Interviewer: The target is a cupin domain-containing protein from Chromatiaceae, possibly just one domain, and the binder is an antibody Fv, numbered sequentially along each chain.

Target: MRIERITSSGEPEPVLYDQAHDEWVLLLSGEARLEIAGETIALSRGDYLFIPAHTPHRVLQTSAEPTSAEPGCTCTWLAIHLEA

Starting design: VH: QVQLQQSDAELVKPGASVKISCKASGYIFTINVMHWVKQKPEQGLEWIGYINLQLDTIKYNEKFKGKATLTADKSSSTAYMQLNSLTSEDSAVYFCKMLPYSYWGQGTTLTVSS VL: DIVMTQSQKFMSTSLGNRVSVTCKASQNIDGVLAWFQQKPGQSPKTLIYSASIRASGVPDRFTGSGSGTDFTLTINNVQSEDLAEYFCQQGYDPPFTFGGGTKLEIK

Folding the sequences together gives this model.
């Protein structure tokens, strides 16, 4: 199991991620729209999702909360990778 | 494998309500989004809404607010759609569809007749 | 609402040919588009999502392409089992609307 903290910019790269392992993502701050397996899911702070192995996903859009302290960043995430 | 099994065809009177079920077989139901889709002959496919079982959120197509109510029972891996105040315009085949695996249920035919 | 338009209701082709089904969105949908196949009396089957990614178990003769507002499903080497209706759906912004469908026939 690997845990990482990720920050997103206001202009996410249009890169689809597709991993061989399961992953949990938790939105720590900001607002986001995720594309998962071709469909859009909106997330607010405190929301989380399970992303199964071999599921293409990407961040479509982000926006900062008014109280965000990090310059150039809109969202902060916690990712929990369930690696074999 | 994940499979979606929907409840049997229904024949109901105008003004009644019906509750269509969609049962997922598999261990990942509680981490899924379940969509509902209406198909009438000659009118194509319409998205009704979804229930997100992870976030406990529901989104409706405005056209179906008040008509459809989406619920789920995580312990039985079953999503439900209730349709209210039925009219002949509600006669259709209704499908459930699960994200992220993009599996479709077999469809439930609803016939509303007087 | 985002309107999805499939301008061809019917298409006719021969076995082994290439056919392209088109779908146009009323606004940019950032590639969040899926293609479905539906045979008579059956539920839809997902072919393509995210404009170009084949769903598991879908033959590689099905390819998706396009971006922005213009999308194409290409079927290479058409087989008899490809006789179906094909629908696009945008997954970018609710309500997640469908195209009107394109029925494929073999002469």

How does the antibody sit?

Designer: Its loops gather around the target stretch from Arg33 to Ile41. Target Glu39 takes a hydrogen bond from VH His35 and a salt bridge from VH Lys97, while VL Gly91 pairs backbone to backbone with target Thr40. VL Ser50 hydrogen-bonds to target Glu35, and VL Asp30 and Asp93 form salt bridges with target Arg58 and Arg33, respectively. All structures and outcomes here come from computation, not experiment. I'll mark antibody residues VH or VL; unmarked ones are the target's.

Interviewer: I'd welcome your opinion on whether VH Ile31→Tyr pushes predicted affinity up or down.

Designer: Neither direction, it seems. The isoleucine has no steady contact, whereas tyrosine rests against Trp24 and Phe50. VL Phe96 also reaches Glu39, but the VH Lys97 salt bridge disappears, perhaps offsetting those gains. The parent sequence, meaning the best so far, stays unchanged.

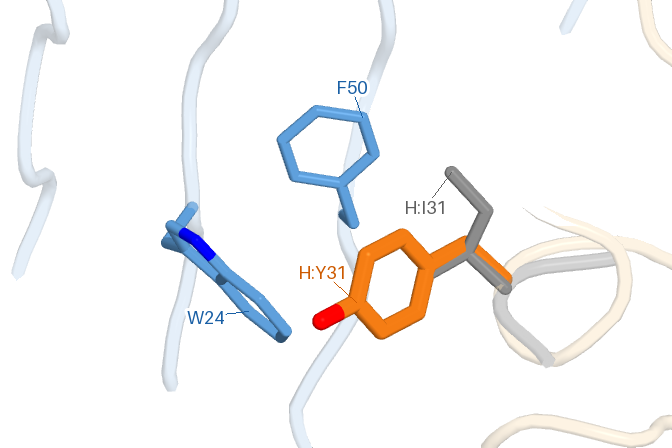
VH Ile31→Tyr beside Trp24 and Phe50, with the old side chain gray, the new one orange and target residues blue. These views use one predicted model apiece and draw its polar contacts as dashes; the text goes by what most predictions agree on, which may be fewer bonds.

Interviewer: Is VH Leu99→Ile an upgrade?

Designer: No, more of a predicted sidegrade, so leucine stays. This CDR-H3 residue lies against Glu39 and Ile41, and isoleucine keeps only Glu39. The Ile41 contact appears dispensable.

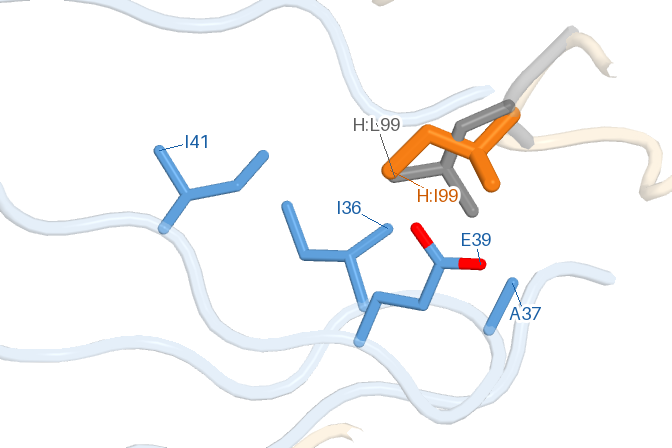
VH Leu99→Ile with target Ile36, Ala37, Glu39 and Ile41.

Interviewer: If you tried VH Pro100→Gly with VL Asp30→Glu, what would you anticipate?

Designer: Essentially no change in predicted binding, and neither is kept. Glycine gives up proline's contact with Pro52 and only grazes Ala37. Glutamate retains a backbone hydrogen bond with Arg58 but loses the salt bridge, despite having the same charge.

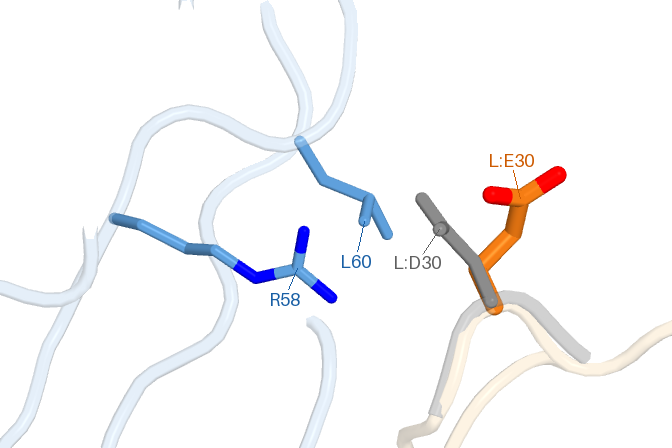
VL Asp30→Glu with target Arg58 and Leu60.

Interviewer: With VH Tyr101→Ser and VL Asp30→Glu, is modelled binding tightened or loosened?

Designer: Seemingly neither, so the parent stands. The small serine leaves Pro52, where tyrosine's ring sits, and glutamate again drops the Arg58 salt bridge. I infer that neither contact is essential.

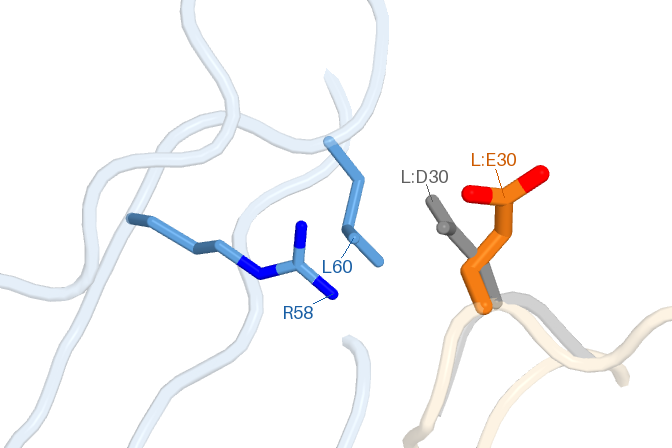
VL Asp30→Glu in this variant, near target Arg58 and Leu60.

Interviewer: Tell me if VL Asp30→Asn with VL Gly91→Ala compromises predicted binding.

Designer: It doesn't; the model says it strengthens it, and this becomes the parent sequence. Asparagine keeps the backbone hydrogen bond with Arg58 without the salt bridge. Alanine, in CDR-L3, preserves the Thr40 bonds and adds a methyl group against Glu39. Elsewhere, VH Ile31 meets Ile36 and Pro52, and VH Leu55 meets Leu43, while VH Pro100 and Tyr101 leave Pro52. Closer packing may explain the gain, but I can't credit either mutation alone.

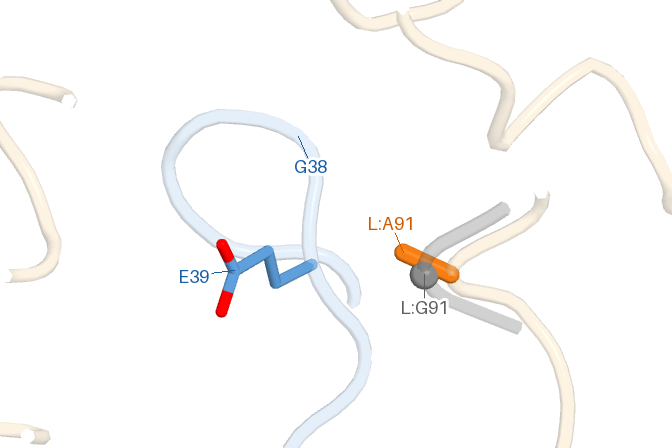
VL Gly91→Ala with target Gly38 and Glu39.

Interviewer: Is the VH Thr30→Asn variant worse at binding than the parent sequence?

Designer: No, they're predicted to be comparable, and threonine stays. This CDR-H1 position trades Pro52 for Trp24 and Phe50, while VH Ile31 loses Ile36. It looks like an even exchange.

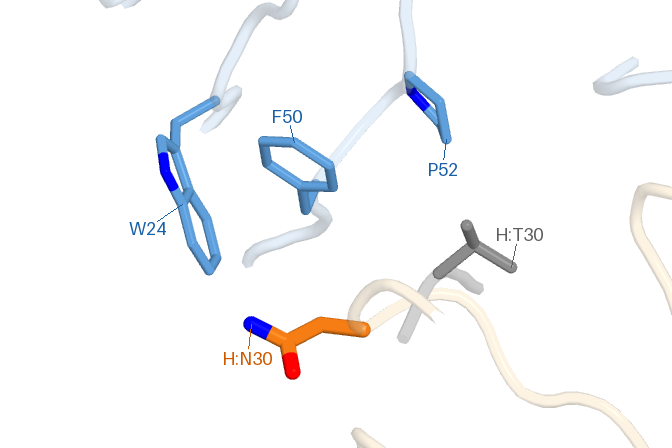
VH Thr30→Asn with target Trp24, Phe50 and Pro52.

Interviewer: Do VL Ser50→Gln and VL Tyr92→His together push affinity up or down?

Designer: Far down, by the prediction, so both are discarded. In the parent, serine bonds to Glu35, and tyrosine lies against Leu60 while making backbone hydrogen bonds with Arg33 and Thr40. The variant has no reliable docked arrangement, so I can't describe its contacts or divide the blame.

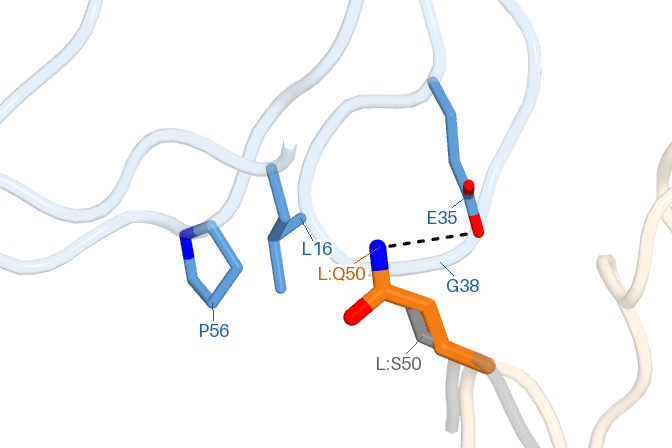
VL Ser50→Gln with target Leu16, Glu35, Gly38 and Pro56.

Interviewer: Is VL Val32→Lys an upgrade?

Designer: No, a large predicted downgrade, and valine stays. This CDR-L1 residue nestles against Glu35 and Leu60; with lysine, the model can't place the antibody confidently. A positive charge near glutamate sounds attractive, but the spot probably suits a compact, nonpolar side chain.

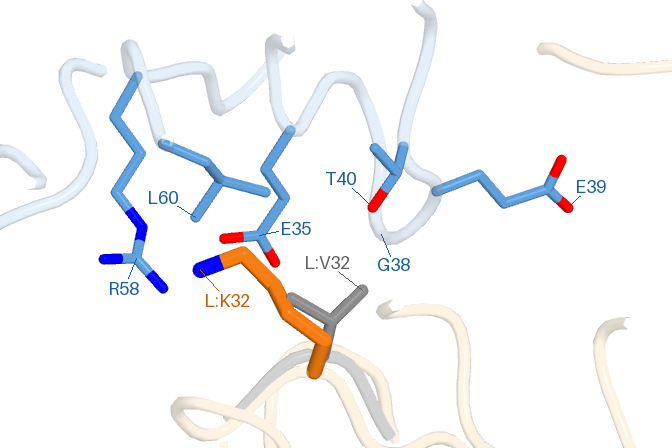
VL Val32→Lys laid onto the parent's pose, with target Glu35, Gly38, Glu39, Thr40, Arg58 and Leu60.

Interviewer: What would you anticipate from VH Leu99→Asn with VL Asp93→Asn?

Designer: Essentially no change in computed binding, so neither carries forward. Leucine at this stage touches Ala37, Glu39 and Ile41; asparagine keeps only Glu39 but hydrogen-bonds to it. The Arg33 salt bridge from VL Asp93 becomes a hydrogen bond, and VH Ile31 loses Ile36 and Pro52. The new polar bond may compensate for some lost packing.

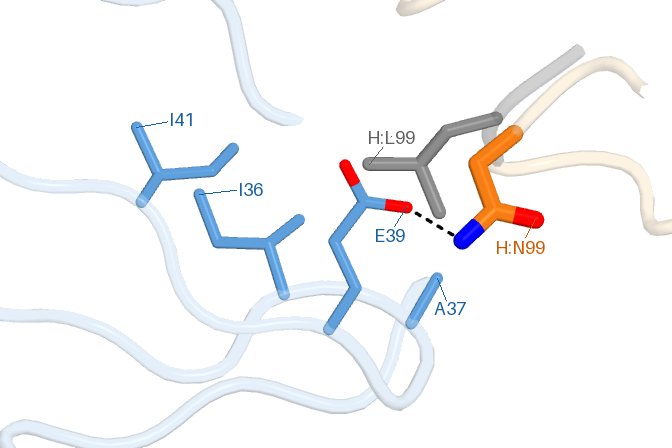
VH Leu99→Asn with target Ile36, Ala37, Glu39 and Ile41.

Interviewer: With VL Ala91→Lys, is binding tightened or loosened?

Designer: Seemingly neither in the model, and alanine stays. Lysine keeps the Thr40 bonds and Glu39 packing, adding contact with Gly38 and a salt bridge to Glu39. The cost of pulling charges out of water may cancel that attraction.

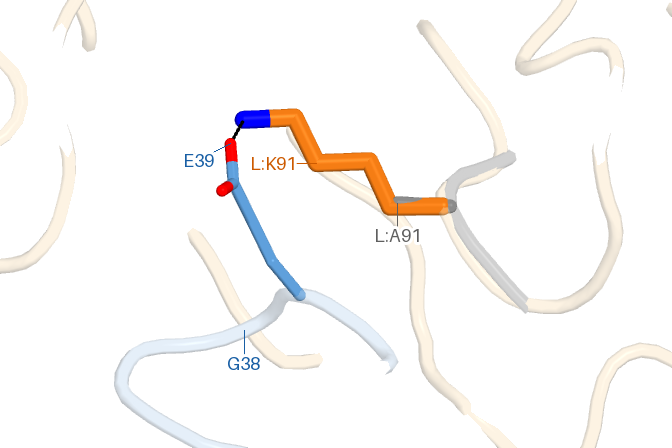
VL Ala91→Lys with target Gly38 and Glu39.

Interviewer: Tell me if VH Leu99→Phe compromises binding.

Designer: No, predicted binding is intact, though no better, so leucine remains. The ring adds Ile36 to leucine's contacts, and VH Gln54 reaches Tyr48, but VH Ile31 loses Ile36. This position appears to accept varied side chains that stay against Glu39.

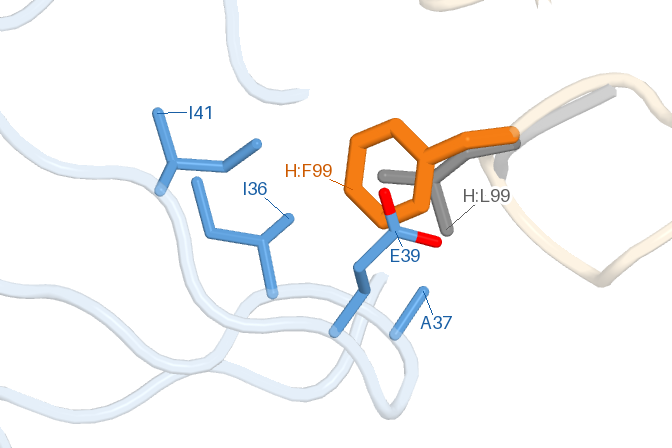
VH Leu99→Phe with target Ile36, Ala37, Glu39 and Ile41.

Interviewer: Is the VH Pro100→Leu variant worse than the parent sequence?

Designer: No, it's predicted to bind better, and it becomes the parent. By now proline merely brushes Ala37, whereas leucine reaches Pro52. VL Val32 and Phe96 also settle against Glu39, although the VH Lys97 salt bridge and the contact between VH Ile31 and Ile36 go. Leucine's longer nonpolar side chain probably suits the ring of Pro52, and the shift around Glu39 may contribute.

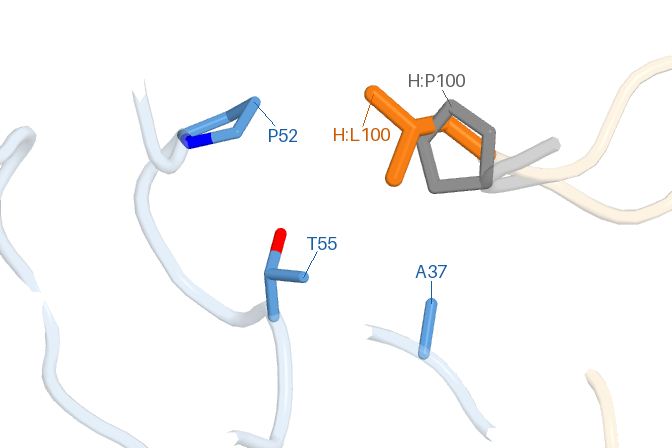
VH Pro100→Leu with target Ala37, Pro52 and Thr55.

Interviewer: Your opinion on VL Ser50→Met: affinity up or down?

Designer: Sharply down in the prediction, so serine stays. Methionine touches Leu16, Glu35, Gly38 and Pro56 but forfeits the hydrogen bond to Glu35. Touching more residues apparently can't replace a small hydroxyl-bearing side chain beside that carboxylate.

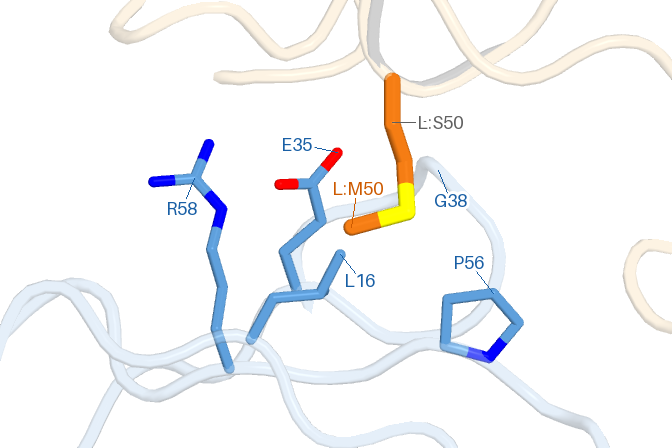
VL Ser50→Met with target Leu16, Glu35, Gly38, Pro56 and Arg58.

Interviewer: Is VL Asn30→Glu with VL Ala91→Phe an upgrade?

Designer: No, a predicted sidegrade, and neither is adopted. Glutamate keeps the backbone bond with Arg58 and adds a hydrogen bond to Gln61. Phenylalanine, like alanine, lies against Glu39 and holds Thr40 through the backbone, which may be why the extra bulk makes little difference.

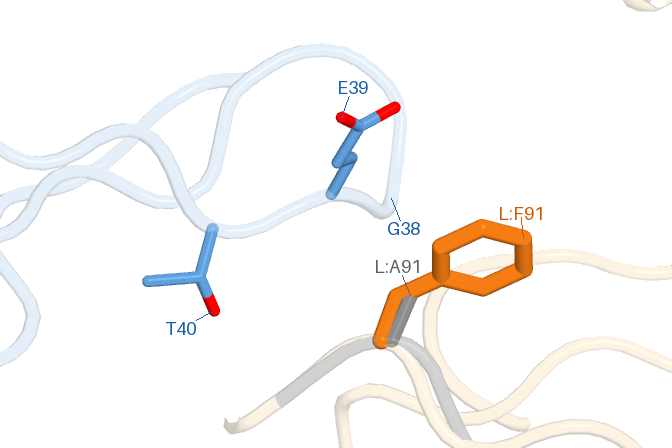
VL Ala91→Phe with target Gly38, Glu39 and Thr40.

Interviewer: If you tried VL Ser50→Gln with VL Ala91→Ile, what would you anticipate?

Designer: A steep decline in predicted binding, so the parent stands. No trustworthy pose emerges to show what becomes of the Glu35 and Thr40 bonds. I suspect the glutamine, since every replacement of VL Ser50 accompanies a large loss, while VL position 91 accepts lysine and phenylalanine. Still, the branched isoleucine could contribute.

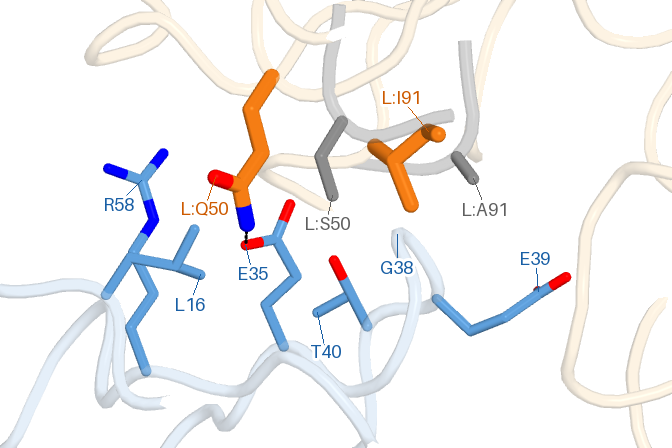
VL Ala91→Ile and VL Ser50→Gln with target Leu16, Glu35, Gly38, Glu39, Thr40 and Arg58.

Interviewer: Which design comes out best overall?

Designer: The one carrying VL Asp30→Asn, VL Gly91→Ala and VH Pro100→Leu. It is predicted to bind far better than the start, with a confidently modelled interface.

Final design: VH: QVQLQQSDAELVKPGASVKISCKASGYIFTINVMHWVKQKPEQGLEWIGYINLQLDTIKYNEKFKGKATLTADKSSSTAYMQLNSLTSEDSAVYFCKMLLYSYWGQGTTLTVSS VL: DIVMTQSQKFMSTSLGNRVSVTCKASQNINGVLAWFQQKPGQSPKTLIYSASIRASGVPDRFTGSGSGTDFTLTINNVQSEDLAEYFCQQAYDPPFTFGGGTKLEIK

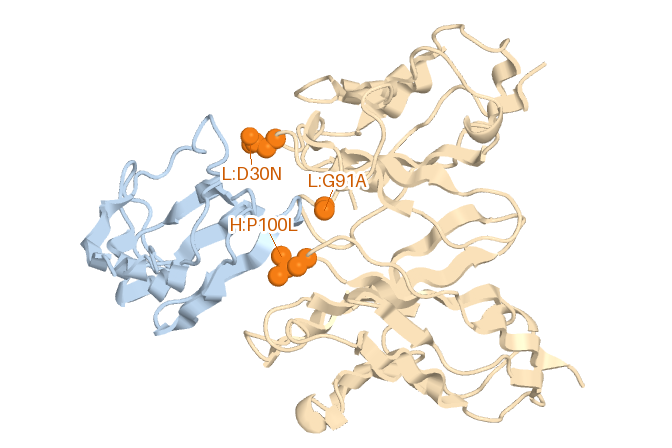
The whole final complex, target pale blue and binder pale orange, with side chains that differ from the start as orange spheres.

Interviewer: What does this target want from a binder?

Designer: The predictions favor a close fit along Glu35 to Thr40: a small hydrogen-bonding serine at VL 50, a compact nonpolar valine at VL 32, and backbone pairing with Thr40 at VL 91, where alanine suffices. Glu39 is surrounded by packing, with a hydrogen bond from VH His35. Further out, they favor leucine at VH 100 against Pro52, while VH Gln54 and Leu55 cover the strand around Leu49.

VH 99 tolerates varied side chains, and the salt bridges to Arg33, Glu39 and Arg58 each look dispensable. What the predictions warn against is a longer side chain at VL 50 or a long, charged one at VL 32, both beside Glu35.